Reading the interface of a minibinder against a DUF4314 protein

The starting design is a helical minibinder of 89 residues, which rests its third and fourth helices and its tail against a DUF4314 domain-containing protein from Planctomycetaceae. All structures and binding effects described here are computed, not measured.

Target sequence: MAGKTLTKLTAGTKVRVKDGTPLPEFPDTDCGGWTGEIMEHIGKKSSPRYVLQWDDNTVAQFDEEYIAQCEEKKLFHLMACFEAEELEVAE

Starting binder: SEALFEMYVEKIKDAMEVMIKAAKASGGEYTPAVQKAEEPLRPIIDGFKEEFDDDHAEIALRKLGPLFAEPSNKIVARSVFSFLSEDNQ

Here is the predicted structure of the unmutated complex.
């Protein structure tokens, strides 16, 4: 089965962002240690992008500036996407 | 080609809303009527993938995030995720 060996983060998997990872579209925001749950993946099976939804603990830490920046860019602040190398299983 | 990207985001949004309406009319089931409403979504997403990379797909999803996160839209969200993750031959 060619091209399927890297799909290890299934929907429902609890994950944590690795230290030193800038948030996409917001390079001044370090989201290392933020936690959430995998919704699904997109992109090629050899290099998938994981779509996750932040958990309540992480969302509770968002400040007003971050939420306002998301609103300004019309980006949904409760979701984010990462490569497998930027994530680790949180259990 | 930022104008082209925004055009595709709007086309994906509009096609999703048509399919959402069909799913609602079908009681949230994946019926033949929902499958028919899904048909235009695939060529739109295929066209997007010919023009834009996975970085752009990520941004498109985040712009349309409320539609994807809404629980009643699960069937439609699954179709979009599936089409965005398929490799073209």
């Amino acid at each position: 089965m060619a091209g399927k060996t890297l799909t290890k983060l299934t929907a429902g998997t609890k994950v944590r962002v690795k230290d030193g990872t800038p948030l996409p579209e917001f390079p001044d925001t370090d989201c290392g240690g933020w936690t959430g749950e995998i919704m699904e993946h997109i992109g090629k099976k050899s290099s998938p992008r994981y779509v996750l939804q932040w958990d309540d603990n992480t969302v509770a830490q968002f400040d007003e500036e971050y939420i306002a920046q998301c609103e300004e860019k019309k980006l949904f602040h409760l979701m984010a996407c990462f490569e497998a190398e930027e994530l680790e299983v949180a259990e | 080609s930022e104008a082209l990207f925004e055009m595709y985001v709007e086309k994906i949004k509009d096609a999703m809303e048509v399919m959402i309406k069909a799913a609602k009319a079908s009681g949230g089931e994946y019926t033949p009527a929902v499958q028919k409403a899904e048909e235009p979504l695939r060529p739109i997403i295929d066209g997007f993938k010919e023009e834009f990379d996975d970085d752009h797909a990520e941004i498109a999803l985040r712009k349309l995030g409320p539609l994807f996160a809404e629980p009643s839209n699960k069937i439609v969200a699954r179709s979009v995720f599936s089409f965005l993750s398929e490799d073209n031959q």

In helix 3 of the binder, D55 and E58 pair with target R49, L61 lies against target I42, and R62 reaches target E25 and the stretch from L75 to M79. In helix 4, F81 covers target strand residues M39, E40 and V51, and the binder then runs along target H41 to K44. Each variant mutates the binder and is compared with the baseline, the best design so far.

Introduce D55Y/I59N and what you get is a decline in predicted binding. Tyrosine cannot keep the salt bridge from D55 to target R49, while I59 only grazes target E25 and L75. The lost charge is a plausible cause, but the mutations come together and the variant has no reliable modelled pose.

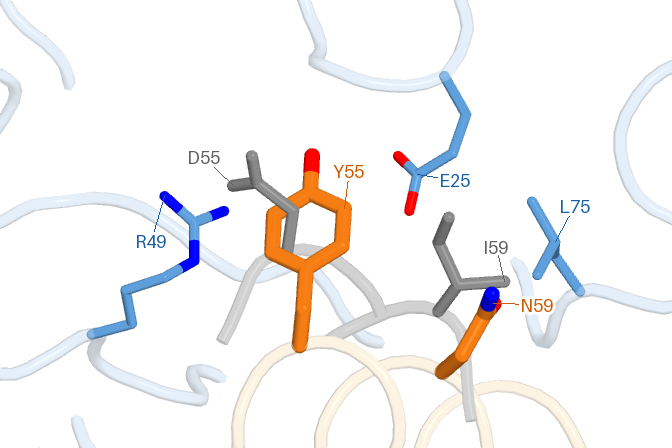
D55Y/I59N near target E25, R49 and L75, with old side chains gray, new ones orange and target residues blue. Throughout, dashed lines are the polar contacts of just the one model drawn; a bond that most other predictions lack is treated as absent in the text.

After D87Y, the binder is predicted to hold the target far more loosely than the baseline does. D87, in the tail, rests against target K44. An acid may suit that lysine-bearing loop, but the tyrosine cannot be placed with confidence, and the old contact hardly explains so large a loss.

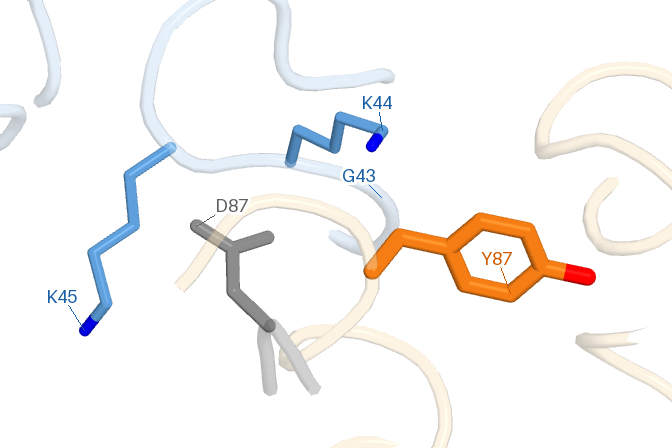
D87Y laid onto the earlier design's pose, beside target G43, K44 and K45.

K63I/P66K seems to leave predicted affinity intact, and the baseline stays. Position 63 gives up a hydrogen bond to the backbone of target K73 and merely brushes target K74, while lysine at 66 lies on target F76 as proline does. Binder S85 also loses contact with target I42. Both mutated positions appear tolerant, unless their effects cancel.

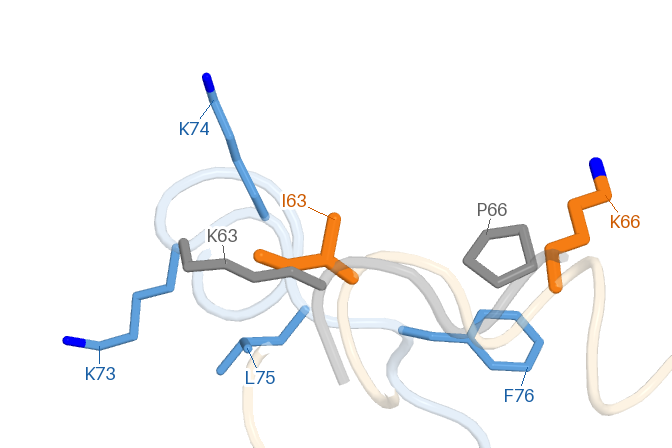
K63I/P66K beside target K73, K74, L75 and F76.

For binding to the target, R62H is predicted to be highly detrimental. R62 forms a salt bridge with target E25, leans on L75 and hydrogen bonds to the backbones of F76 and M79. No dependable pose emerges for the variant, but histidine, shorter and mostly uncharged, probably cannot span these partners.

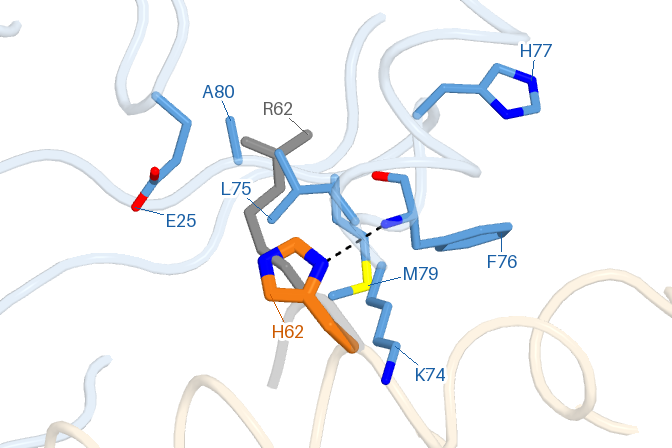
R62H among target E25, L75, F76 and M79.

Introduce K63V/A69E and predicted binding falls steeply. In the baseline, K63 bonds to the backbone of target K73 and A69 sits against target F76. Since position 63 has already accepted isoleucine, suspicion falls on placing a larger, charged glutamate against an aromatic ring. Neither mutation is tested alone, however, and the new contacts are uncertain.

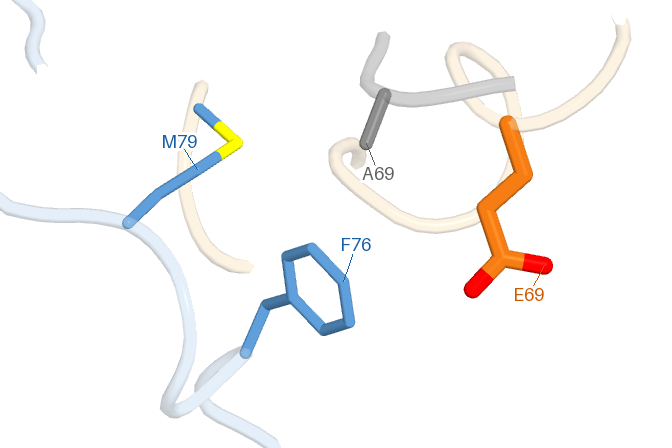
A69E laid onto the earlier design's pose, near target F76 and M79.

After A57V, the binder is expected to grip more loosely than the baseline. A57 only just reaches target I42. Valine may crowd this spot or suit the helix less well than alanine, though there is no trustworthy pose to settle the matter.

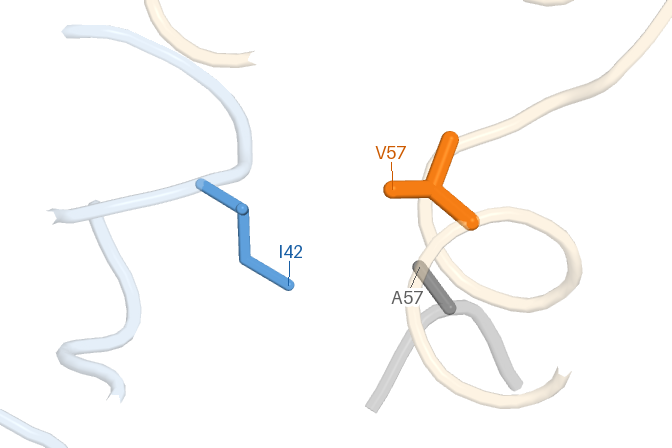
A57V next to target I42.

L61M seems to diminish computed affinity. L61 makes a hydrophobic contact with target I42, and where methionine would settle is unclear. Its longer, more flexible chain may fit less well against the target's strands.

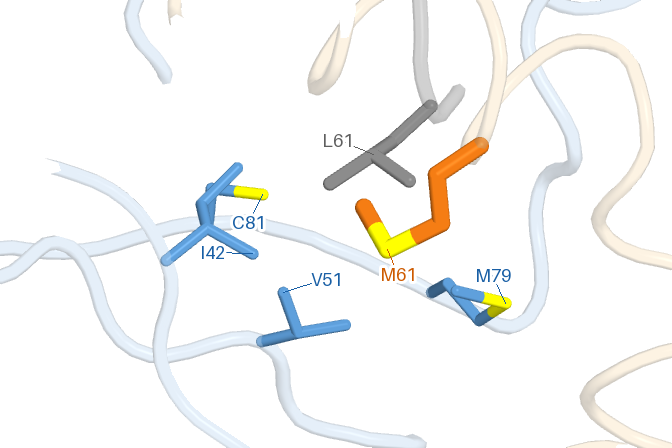
L61M with target I42, V51, M79 and C81.

For binding, F81R is strongly detrimental in the prediction. The phenylalanine ring covers target M39, E40 and V51, a largely nonpolar surface. The variant yields no convincing pose, presumably because a charged, flexible side chain is a poor cover for that patch.

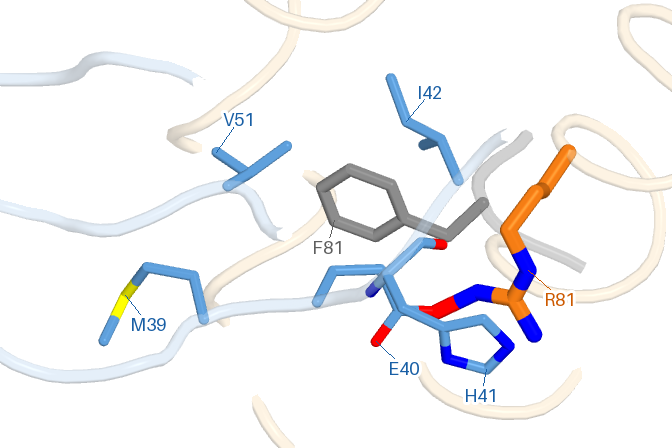
F81R facing target M39, E40, I42 and V51.

Introduce L61V and what you get is an improvement in predicted binding. Position 61 exchanges its contact with target I42 for one with V51. Meanwhile binder F81 picks up target I42, and binder D54 meets target G43 and hydrogen bonds to the backbone of K44. Taken with the methionine result, this suggests that a shorter side chain lets its neighbors settle closer. L61V joins the baseline.

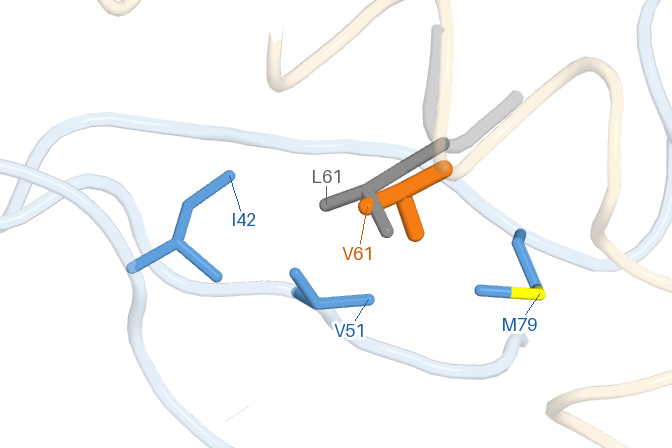
L61V with target I42, V51 and M79.

After V61L/R62D, the modelled hold is much looser than the baseline's, and the binder cannot be reliably positioned. The first mutation removes the valine that meets target V51. The second replaces an arginine that contacts target L75, F76, M79 and A80 with a short acid, which target E25 may repel. Leucine has already ranked below valine, so both mutations probably contribute.

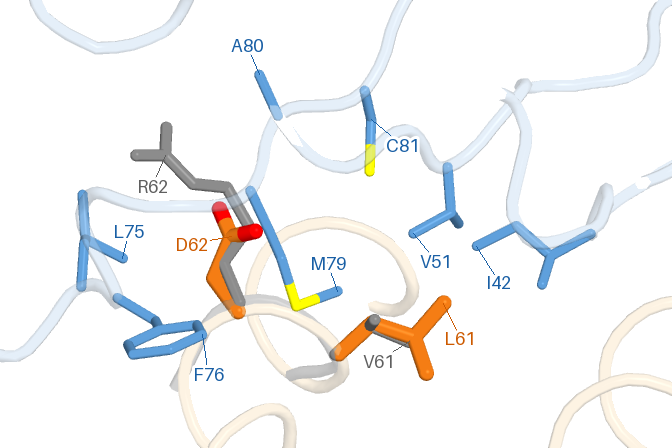
V61L/R62D laid onto the earlier design's pose, with target V51, L75, F76, M79 and A80.

E58A seems to enhance predicted affinity greatly. Alanine keeps the contact with target C81 but gives up a salt bridge with target R49. Binder R62 gains a further hydrogen bond to the backbone of target F76, although binder D55 now lies near the like-charged target E83. The likely lesson is that a salt bridge need not repay the cost of fitting a long, charged side chain into a close interface. E58A is carried forward with L61V.

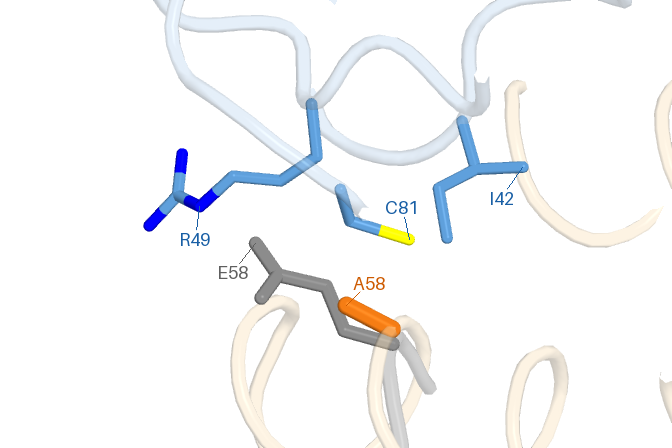
E58A with target I42, R49 and C81.

For binding to the target, A58R is computed to be detrimental. Arginine retains the contact with target C81, bonds to its backbone and reaches target P24, while binder F68 gains contact with target M79. Yet it also brings a positive charge close to target R49. Repulsion or bulk may outweigh the added contacts, and alanine, which outranks both long charged residues, stays.

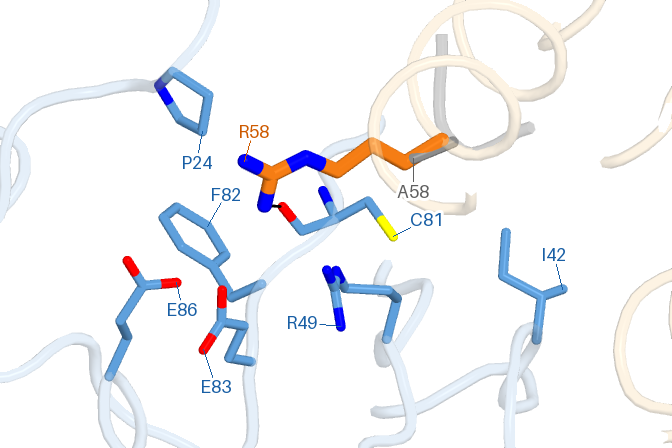
A58R among target P24, I42, R49 and C81.

Introduce F68L/E86Y and predicted binding improves. Binder E86 has no lasting contact, whereas tyrosine lies against target G43 and K44 and forms a backbone-to-backbone hydrogen bond with G43. Position 68 only skims target M39 and M79 with either side chain. Elsewhere, binder V61 gains target C81, and binder D87 trades a bond to the backbone of target K45 for packing and a hydrogen bond with target H41. The contacts point toward the tyrosine, but its effect is not isolated. Both mutations enter the baseline.

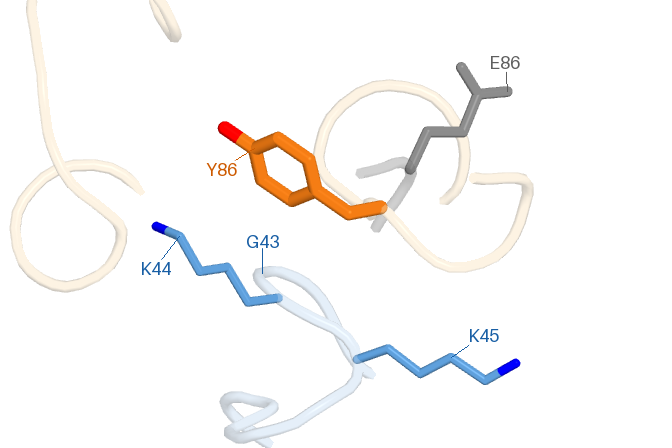
E86Y alongside target G43, K44 and K45.

After D54Y/I59N, the binder is predicted to hold on far more loosely than the baseline does. Tyrosine at 54 touches target G43, K44 and R49, but lacks the aspartate's charge and its hydrogen bond to the K44 backbone. Asparagine at 59 replaces packing against target E25 with a hydrogen bond, and binder D87 stops packing against target H41. Both variants containing I59N fare badly, but each also loses an acid near target R49, so the blame cannot be divided.

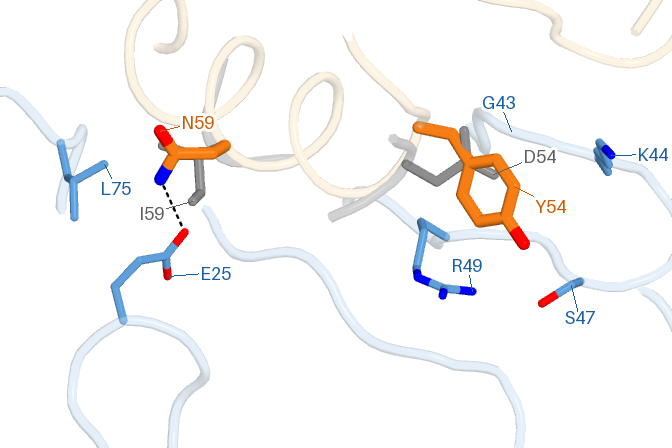
D54Y/I59N with target E25, G43, K44 and R49.

F81R, now made in the current baseline, seems to diminish predicted affinity sharply. Arginine forms a salt bridge with target E40 and still touches I42, but loses M39 and V51. Binder D54 also exchanges its packing and its bond to the target K44 backbone for a salt bridge with target R49. The new charge pairs apparently cannot make up for the lost hydrophobic contact.

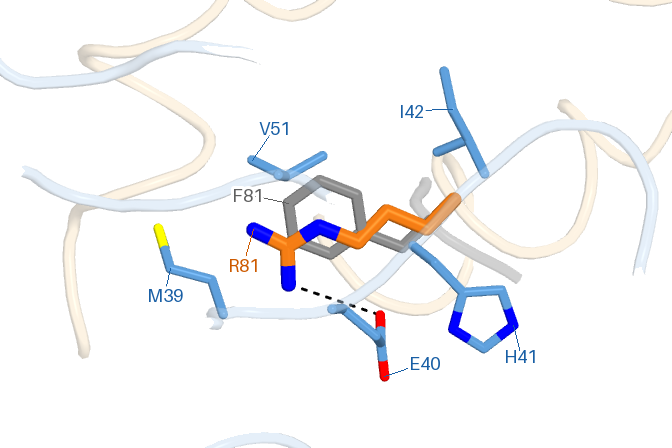
F81R with target M39, E40, H41, I42 and V51.

For binding, A57I/F81N is expected to be severely detrimental. Isoleucine at 57 makes fuller contact with target I42 than alanine does, but asparagine at 81 keeps only target E40, letting go of M39, I42 and V51. Binder D87 also loses its packing against target H41. Removal of the ring would fit the F81R results, though A57V suggests that bulk at 57 may cost something too.

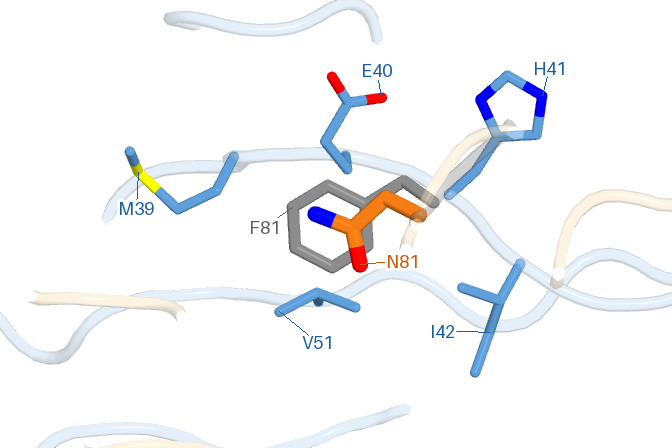
F81N with target M39, E40, I42 and V51.

The best design overall carries E58A/L61V/F68L/E86Y. It is predicted to bind far better than the start, and its interface is modelled with confidence.

Final binder: SEALFEMYVEKIKDAMEVMIKAAKASGGEYTPAVQKAEEPLRPIIDGFKEEFDDDHAAIAVRKLGPLLAEPSNKIVARSVFSFLSYDNQ

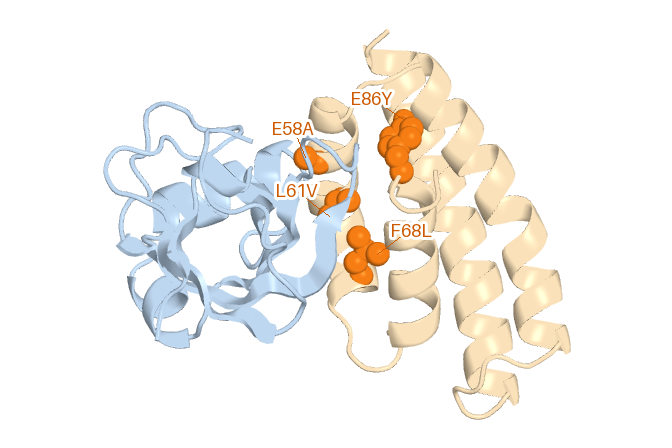
The whole final complex, with the target pale blue, the binder pale orange and side chains that differ from the start as orange spheres.

The predictions favor a binder with two anchors: phenylalanine at 81, covering target M39, E40, I42 and V51, and arginine at 62, linking target E25 to the backbone around F76 and M79. Where helix 3 faces the target's strands, they favor small nonpolar side chains, with alanine at 57 and 58 and valine at 61. In the tail, they prefer aspartate to tyrosine at 87.

On the weaker evidence of paired mutations, they also favor aspartates at 54 and 55 near target R49, isoleucine at 59, alanine at 69 against target F76, and leucine at 68 together with tyrosine at 86, which lies along target G43 and K44. Binder positions 63 and 66 appear more forgiving. The changes to avoid are replacing either anchor and adding bulk at 57, 58 or 61, even when the new side chain offers a salt bridge or an extra contact.